The starting design is an antibody Fv, a paired heavy and light variable domain, for which modelling finds no convincing position on its target, a cupin domain-containing protein from Saccharospirillaceae. Every structure here, and every gain, loss or tie, is computed rather than measured.

Target: MAEIEHMTKPIKAIKIAGETDNPFPEEFHKKMGRSVCRGLSDQFGLTGFGVNLETILPGGSSGLKHWHTESEEFVYVLSGKLVLLYGDESFELTAGDCMGFKANEGQGHRLVNRTEYVASFIVVGSRSDTDKAVYDEDDFQWVVKENGDWVGSRKNGEPY

Starting design: VH: QVQLVQSGAEVKKPGASVKVSCKASGYTFIKYGINWMRQAPGQGLEWMGWIKPAGGSTKYADKFQGRVTFTLDTSISTAYMELSRLRSDDTAVYYCARLKPFIGALAYWGQGTLVTVSS VL: DVVMTQSPLSLPVTLGQPASISCRSSQSLLYEDGYTYLHWYLQKPGQSPQLLIYKVSNRFSGVPDRFSGSGSGTDFTLKISRVEAEDVGVYYCMQDLKSPRTFGQGTKLEIK

Computed backbone of the complex, before any changes:
């Protein structure tokens, strides 16, 4: 039986250790660019949804374009300028702009920083044990091994 | 970037308990599970189990069930392994390690903690 | 449990010569995603294990190209084309498909 201690008092989000490691196959790293992800909601033991602070360096992005089968997502831009790629459309977003993505719409979304300045946004995502992220434009998927680990894979099972 | 730094060597008597720490840096601690392994002197590696911060789930190898406990302190990005009712054959170097999801392998390892159990 | 069996367990090699290590699993390590979850680690004297090869044949970052892996299903091989002094240590194969994760017994490579 595991015991996990969580934060019980307010904290400045920027003091949370940011993740810069890119878990995706190296062939996607140039396309994705550099970003720093800070898990906010997990610090407080929240399990119904995830909240991350995303810091997107010049030329960086939110990751690969995707949609979710069961999870809903919401983004709110805090600073800088980002381009939202959504299906075949694009929108420029700046501080105070927001967008919601319903589950199972089949239209991938991705935020890209095409400026020379850092941008940032909050992303909120609901959690479901059976949710899957779908990457229509990239030969990538997450799979669960027999031992329960999540790993990346090509869609046809061939190695990278 | 990703680092796992473990606590120092320990000497214990049979019947005691030991608690080994593994402090993580360079990533969002609560997004990734921590695996624990051990290696007795002159012997091979043995997987002890894992703990996942999200949801608090654990898996213990059958050999250690009932004697080992994994815990986390997310405020200091630290995982702990506590082994109780120590025996002389628990003398080993204990390692923490983290998976790199794309490659599907334990790519990041702590430096190891020697636990010596002697009367 | 998946049993991982290495041979040889002791491997004395002359510097500059090739080395080959075999690993056999008691069950297929091929999963439905098309990948085979067999990895190789090197533990240099006094150090923690370091990943060399993942998913049979993929070199981990920073691993020299003199290391190569091959195999399928249950039979796997790690090869070193020209052994260098820094290659001394114990080599482990490891399966990461089924629980519990299991390692081979280790192959101690020494310079003779």
């Amino acid at each position: 039986m595991a015991e996990i201690e969580h934060m019980t008092k307010p904290i400045k989000a920027i003091k949370i250790a940011g993740e810069t490691d890119n878990p995706f196959p190296e062939e996607f790293h140039k396309k994705m660019g550099r970003s720093v992800c800070r898990g906010l909601s997990d610090q407080f033991g929240l399990t119904g949804f995830g909240v991350n602070l995303e810091t997107i360096l010049p030329g960086g992005s939110s990751g690969l374009k995707h949609w979710h089968t069961e999870s809903e997502e919401f983004v709110y831009v805090l600073s800088g300028k980002l381009v939202l790629l959504y299906g075949d459309e694009s929108f420029e977003l700046t501080a105070g702009d927001c967008m919601g993505f319903k589950a199972n719409e089949g239209q991938g979304h991705r935020l890209v920083n095409r400026t020379e300045y850092v941008a940032s946004f909050i992303v909120v995502g609901s959690r479901s044990d059976t949710d899957k992220a779908v990457y229509d434009e990239d030969d990538f998927q997450w799979v669960v091994k027999e031992n329960g680990d999540w790993v990346g894979s090509r869609k046809n099972g061939e190695p990278y | 970037q990703v680092q796992l730094v473990q606590s120092g060597a320990e000497v214990k008597k049979p019947g005691a308990s030991v608690k080994v720490s593994c402090k993580a840096s360079g990533y969002t601690f609560i997004k990734y599970g921590i695996n624990w392994m051990r290696q007795a002197p002159g012997q091979g590696l043995e997987w002890m189990g894992w703990i996942k911060p999200a949801g608090g789930s654990t898996k213990y190898a059958d050999k250690f069930q009932g004697r080992v406990t994994f815990t986390l302190d997310t405020s200091i990005s630290t995982a702990y392994m506590e082994l109780s009712r120590l025996r002389s054959d628990d003398t080993a170097v204990y390692y923490c390690a983290r998976l790199k999801p794309f490659i599907g392998a334990l790519a990041y390892w702590g430096q190891g903690t020697l636990v010596t159990v002697s009367s | 449990d998946v049993v991982m069996t290495q041979s040889p367990l002791s491997l004395p090699v002359t510097l500059g010569q090739p080395a080959s290590i075999s690993c056999r699993s008691s069950q297929s390590l091929l999963y439905e995603d098309g990948y085979t979850y067999l990895h190789w680690y090197l533990q240099k004297p006094g150090q923690s294990p370091q990943l060399l090869i993942y998913k049979v044949s993929n070199r981990f970052s920073g691993v020299p190209d003199r290391f190569s892996g091959s195999g399928s299903g249950t039979d796997f091989t790690l090869k070193i084309s020209r052994v260098e002094a820094e290659d001394v240590g114990v080599y482990y194969c490891m399966q990461d498909l089924k629980s519990p994760r299991t390692f081979g017994q280790g192959t101690k490579l020494e310079i003779k």

Numbering runs sequentially along each chain, without an antibody scheme. Binder residues are marked heavy or light, and each candidate is compared with the template, the best design so far.

## Heavy Ala54 and Gly104

What happens with serine in place of heavy Ala54, in CDR-H2, and aspartate in place of heavy Gly104, in CDR-H3? Predicted affinity rises sharply, and the binder takes up a defined position. Heavy Ser54 grazes target Asp42 and Arg127, while heavy Asp104 rests against target Val151. These modest contacts hardly explain so large a gain, and neither swap can be credited alone. Both are carried forward in the template.

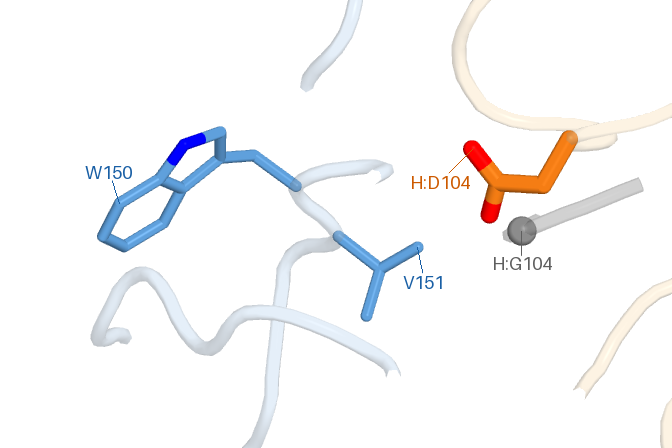
Aspartate in place of heavy Gly104 near target Trp150 and Val151, with the old side chain gray, the new one orange and the target blue. These views use one predicted model apiece and draw its polar contacts as dashes; a bond that most other predictions lack is treated as absent in the text.

## Light Tyr37

Can arginine serve in place of light Tyr37, in CDR-L1? This candidate underperforms badly in silico. The tyrosine lies against target Lys145 and Val151, whereas arginine leaves the binder without a reliable placement. An aromatic ring probably suits these neighbours better than another positive charge beside the lysine.

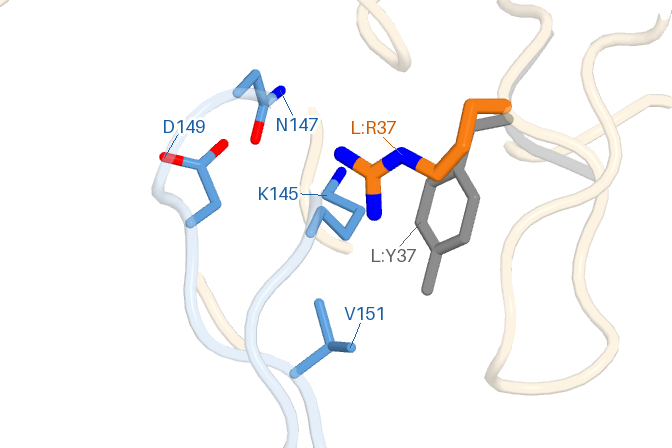
Arginine in place of light Tyr37, overlaid on the template's pose, with target Lys145, Asn147, Asp149 and Val151.

## Heavy Tyr27

Does valine in place of heavy Tyr27, in CDR-H1, make a difference? Predicted affinity holds about level, and the template stays. The tyrosine only brushes target Ala17 and Glu19, and valine makes no lasting contact. Heavy Tyr32 loses its hydrogen bond to target Glu19, but heavy Arg98 gains a salt bridge there and heavy Thr58 a hydrogen bond to target Glu3, which may compensate.

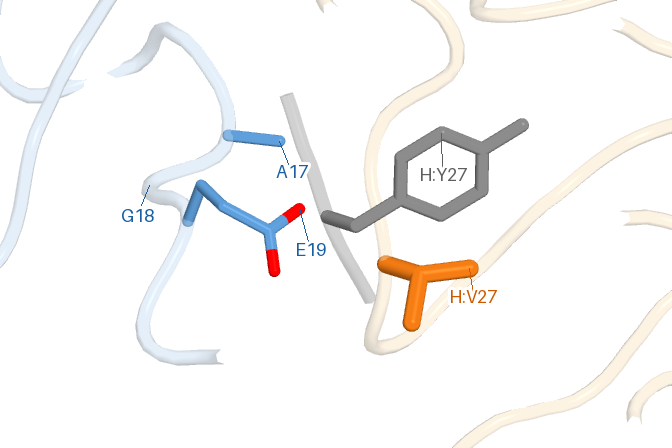
Valine in place of heavy Tyr27, beside target Ala17, Gly18 and Glu19.

## Light Arg101

How does serine fare in place of light Arg101, in CDR-L3? The swap is computed to be strongly unfavorable. Arginine forms a salt bridge with target Asp149, and with serine the complex cannot be modelled with confidence. A short, neutral side chain presumably lacks both the reach and the charge for that pairing.

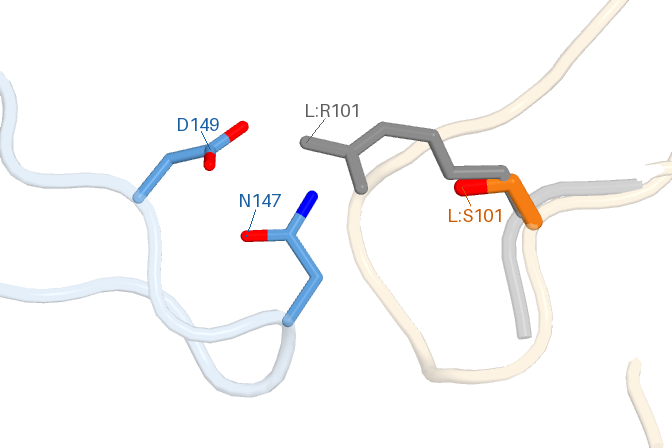
Serine in place of light Arg101, overlaid on the template's pose, with target Asn147 and Asp149.

## Light Tyr35

What about arginine in place of light Tyr35, in CDR-L1? Predicted affinity falls steeply. The tyrosine sits against target Pro159 and hydrogen-bonds to the backbone of target Tyr160, while the arginine candidate finds no settled position. Aromatic rings stack well on proline, a fit that a flexible, charged chain may not reproduce.

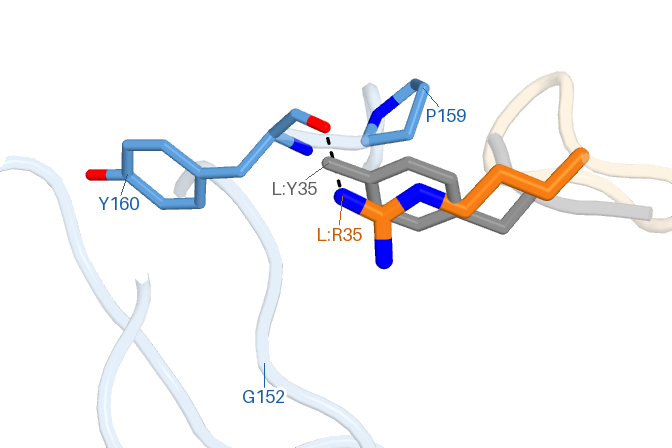
Arginine in place of light Tyr35, near target Gly152, Pro159 and Tyr160.

## Heavy Thr28

What follows from serine in place of heavy Thr28, in CDR-H1? The candidate outperforms the template in silico and replaces it. Threonine hydrogen-bonds to the backbone of target Ala17, Glu19 and Cys37. Serine instead nestles against target Glu19 and bonds to it through its own backbone. Shedding a methyl group may let the loop sit more comfortably, though the contacts alone do not explain the gain.

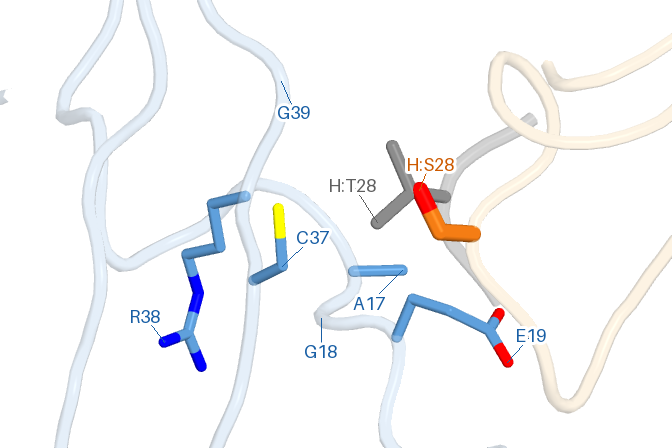
Serine in place of heavy Thr28, among target Ala17, Glu19 and Cys37.

## Heavy Ser28

And with arginine in place of heavy Ser28? Predicted affinity falls, so serine stays. Arginine keeps the contacts with target Glu19 and adds a hydrogen bond to target Asn52, while heavy Leu99 now meets target Asp149. However, heavy Lys31 and Tyr32 both lose their hold on target Glu19, suggesting that the long side chain costs its neighbours more than it contributes.

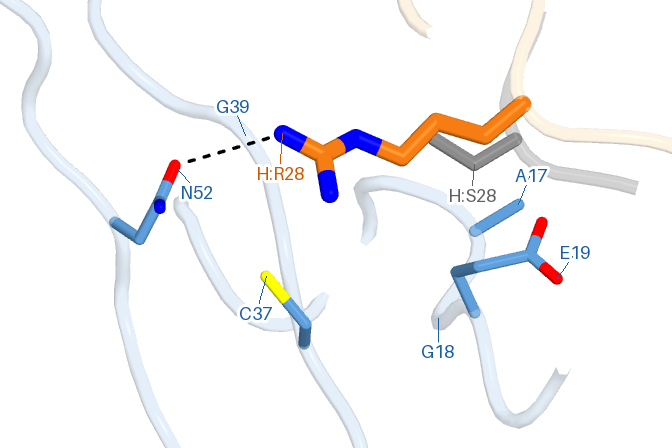
Arginine in place of heavy Ser28, with target Glu19, Cys37 and Asn52.

## Heavy Phe102

How does CDR-H3 respond to lysine in place of heavy Phe102? The swap is computed to be favorable and joins the template. Phenylalanine only skims target Pro23 and Phe24. Lysine presses against both, reaches target His29 and forms a salt bridge with target Glu26. Its hydrocarbon stem and charged tip seem to match a nonpolar patch with an acidic edge. Elsewhere, heavy Trp50 gains a hydrogen bond to the backbone of target Asn147, and light Tyr31 loses its packing against target Val144.

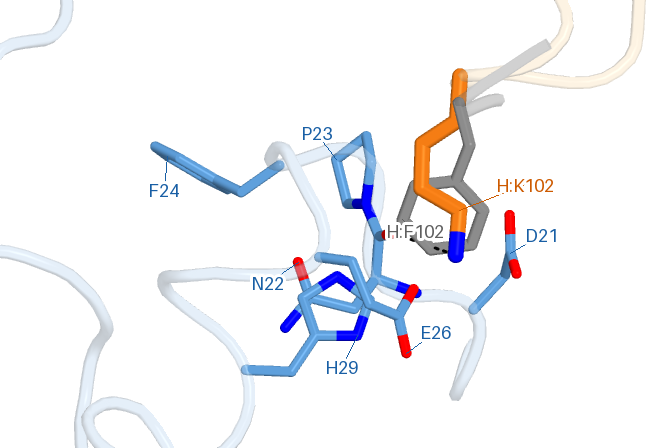
Lysine in place of heavy Phe102, with target Pro23, Phe24, Glu26 and His29.

## Heavy Tyr27 again

What does lysine do in place of heavy Tyr27? In silico, it underperforms by a wide margin. Glancing contacts with target Ala17 and Glu19 give way to equally faint ones with target Gly18 and Thr20. Heavy Lys52 and Arg98 gain salt bridges to target Asp149 and Asp21, respectively, but heavy Ser28 and Tyr32 lose their hydrogen bonds to target Glu19, and heavy Ile30 leaves target Asp42. Since valine is tolerated on an earlier template, the likelier cause is lysine disturbing the loop rather than loss of the ring.

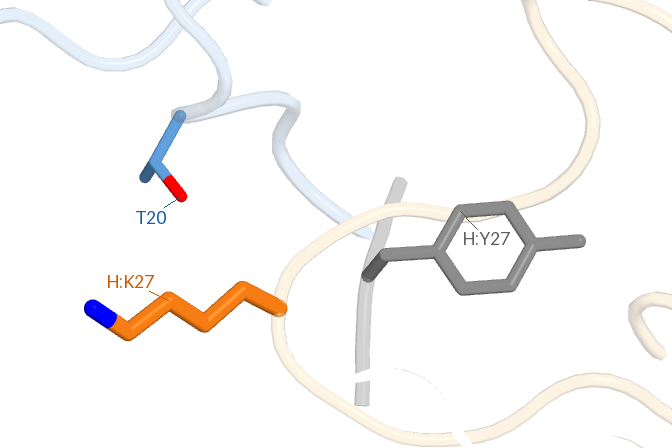
Lysine in place of heavy Tyr27 near target Thr20, with the template overlaid on the candidate's pose.

## Heavy Gly56

What comes of phenylalanine in place of heavy Gly56, in CDR-H2? The computed effect is roughly neutral, and glycine is retained. A backbone-to-backbone hydrogen bond with target Ala2 is traded for packing against target Ile4 and Gly45. Heavy Ile51 also parts from target Ala2, and heavy Lys102 from target His29, so gains and losses may cancel.

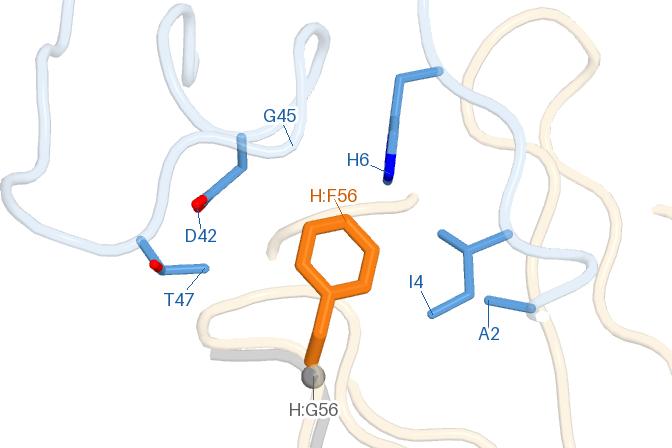
Phenylalanine in place of heavy Gly56, near target Ala2, Ile4 and Gly45.

## Light Tyr31

How does lysine compare in place of light Tyr31, in CDR-L1? It brings a large fall in predicted affinity. The tyrosine fits against target Val143, Lys145 and Val151 and hydrogen-bonds to the backbone of target Val144. With lysine, no dependable arrangement emerges. It probably covers the valines poorly and may be repelled by the target's lysine.

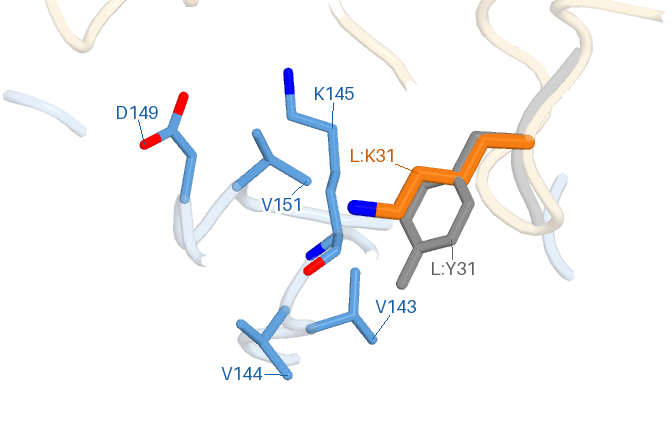
Lysine in place of light Tyr31, overlaid on the template's pose, with target Val143, Val144, Lys145 and Val151.

## Light Leu97

What if serine stands in place of light Leu97, in CDR-L3? The candidate greatly underperforms in silico, and its position becomes uncertain. Leucine leans on target Lys145 while its backbone pairs with that of target Glu146 and Asn147. Serine could in principle make the same backbone bonds, so leucine's nonpolar bulk may be what steadies them.

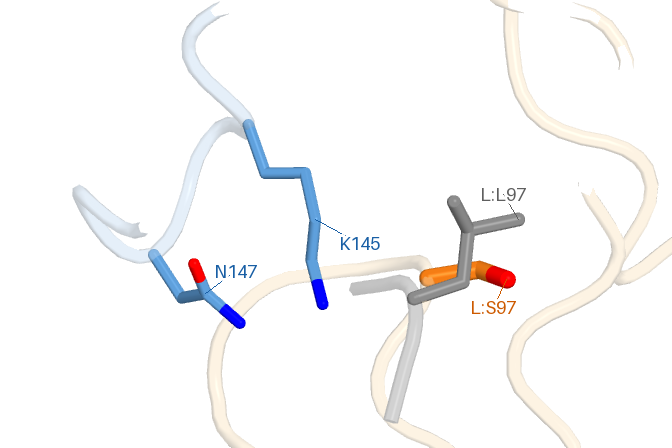
Serine in place of light Leu97, beside target Lys145 and Asn147.

## Heavy Gly56 again

Does serine in place of heavy Gly56 shift the balance? Predicted affinity hardly moves, and the template stands. The backbone bond to target Ala2 gives way to slight contact with target Ala2 and Ile4, and heavy Ser54 loses a hydrogen bond to target Asp42. With both a small and a large replacement tolerated, glycine appears dispensable here.

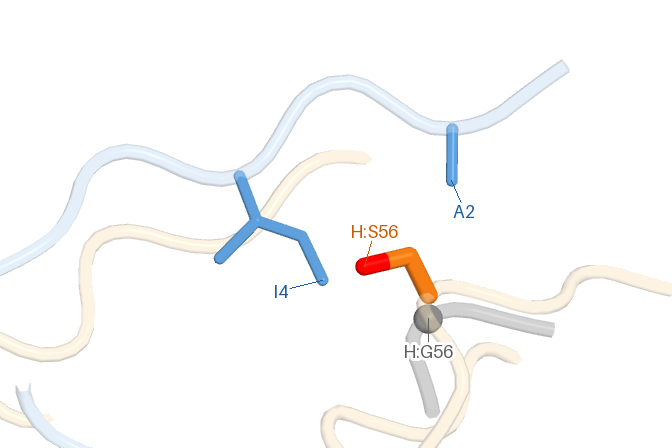
Serine in place of heavy Gly56, beside target Ala2 and Ile4.

## Heavy Trp50

What is the effect of leucine in place of heavy Trp50, in CDR-H2? The candidate roughly ties in silico and is not adopted. Tryptophan hydrogen-bonds to the backbone of target Asn147, whereas leucine merely grazes target Asp149. Backbone bonds from heavy Gly56 to target Ala2 and from light Leu97 to target Glu146 also disappear, while light Tyr31 regains its packing against target Val144. The tryptophan's bond therefore seems inessential.

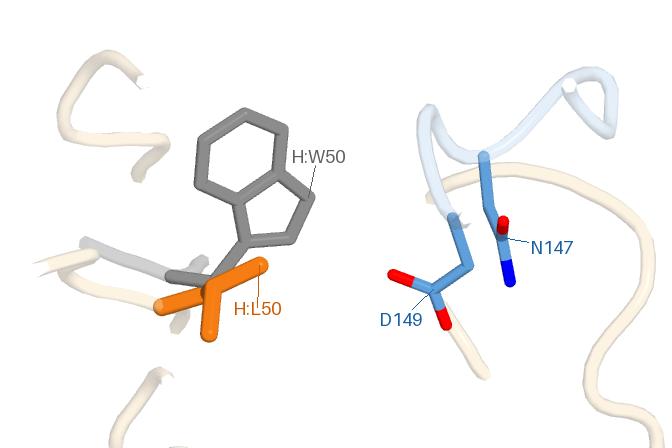
Leucine in place of heavy Trp50, near target Asn147 and Asp149.

## Heavy Ser28 and Lys31

How do arginines in place of both heavy Ser28 and heavy Lys31 perform? Together they are computed to be unfavorable. Heavy Arg28 again holds target Glu19 and bonds to target Asn52. Where heavy Lys31 lies firmly against target Glu19, arginine only brushes that residue and target Pro23. Heavy Tyr32 loses its grip on the glutamate, as it does with heavy Arg28 alone, so the second swap need not be the cause.

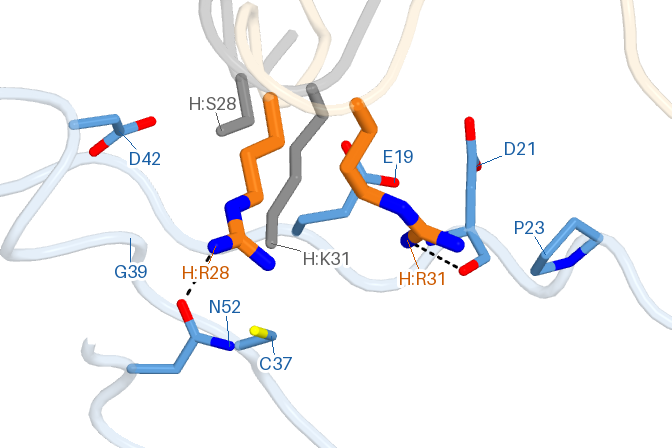
Arginines in place of heavy Ser28 and Lys31, with target Glu19, Pro23 and Asn52.

## Light Asp33 and Lys98

What of tryptophan in place of light Asp33, in CDR-L1, with tyrosine in place of light Lys98, in CDR-L3? Predicted affinity falls far, and no trustworthy placement remains. In the template, the aspartate touches target Ser153 and the lysine forms a salt bridge with target Glu146. Added bulk, the lost charge pair or both could be responsible.

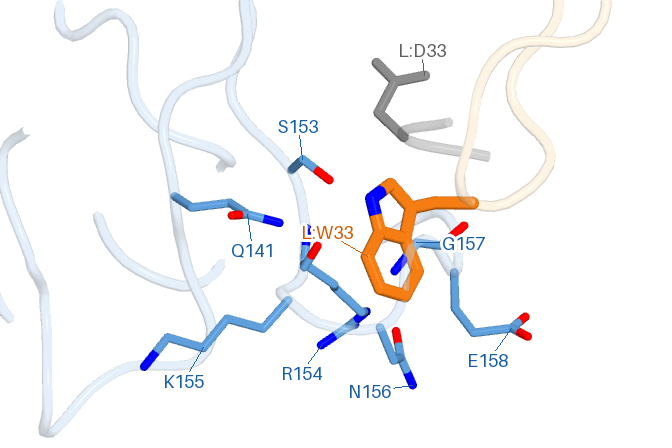
Tryptophan in place of light Asp33 and tyrosine in place of light Lys98, overlaid on the template's pose, with target Ser153 through Glu158.

## Heavy Ile30 and Tyr32

How does CDR-H1 take serine in place of heavy Ile30 and valine in place of heavy Tyr32? The pair underperforms in silico. Isoleucine spans target Gly39, Asp42 and Gln43, of which serine keeps only Asp42. Valine loses the tyrosine's packing and hydrogen bond with target Glu19. Heavy Lys31 moves from target Glu19 to Asn52, and heavy Lys102 slips off target Pro23 and Phe24. The smaller side chains probably leave this surface underfilled, though their effects cannot be separated.

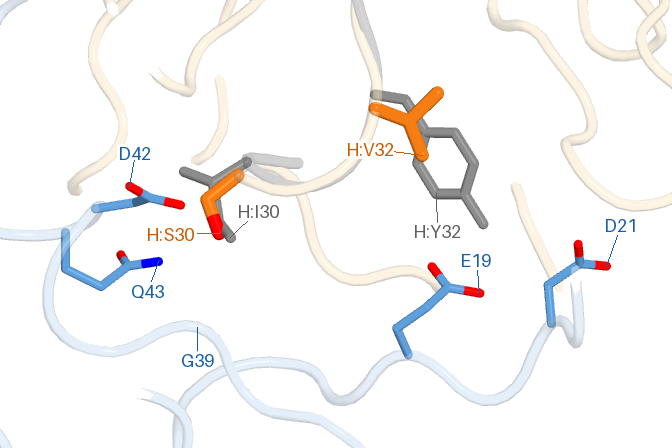
Serine in place of heavy Ile30 and valine in place of heavy Tyr32, with target Glu19, Gly39, Asp42 and Gln43.

## What the predictions favor

The best design overall carries heavy Ser28, Ser54, Lys102 and Asp104, with the light chain unchanged. It far outperforms the start in silico, and its interface is modelled with confidence.

Final design: VH: QVQLVQSGAEVKKPGASVKVSCKASGYSFIKYGINWMRQAPGQGLEWMGWIKPSGGSTKYADKFQGRVTFTLDTSISTAYMELSRLRSDDTAVYYCARLKPKIDALAYWGQGTLVTVSS VL: DVVMTQSPLSLPVTLGQPASISCRSSQSLLYEDGYTYLHWYLQKPGQSPQLLIYKVSNRFSGVPDRFSGSGSGTDFTLKISRVEAEDVGVYYCMQDLKSPRTFGQGTKLEIK

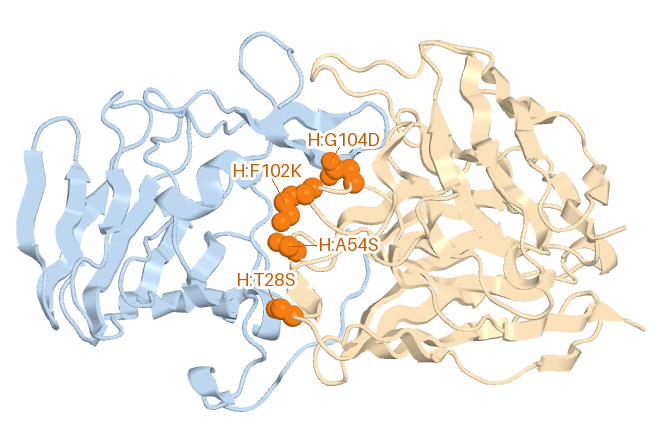
The whole final complex, with the target pale blue, the binder pale orange and side chains that differ from the start as orange spheres.

On the light chain, the predictions favor aromatic rings at Tyr31 and Tyr37 against target Lys145 and Val151, and at light Tyr35 against target Pro159. They also favor nonpolar bulk at light Leu97 and a long, positive side chain at light Arg101 for target Asp149. Light Asp33 and Lys98, tested only together, are best kept.

On the heavy chain, they favor a small serine at position 28 beside target Glu19, lysine at 102 to reach target Glu26, and two pairs judged only jointly: heavy Ser54 with Asp104, and heavy Ile30 with Tyr32. Heavy positions 50 and 56 tolerate the swaps tried. Heavy framework residues Leu72 to Ser75 also meet the target's N-terminal stretch, but their contribution is untested.

The predictions argue against positive charges in place of those three light tyrosines or heavy Tyr27, against shrinking light Leu97 or Arg101 to serine, and against arginine at heavy position 28, where an added hydrogen bond comes with lost contacts around target Glu19.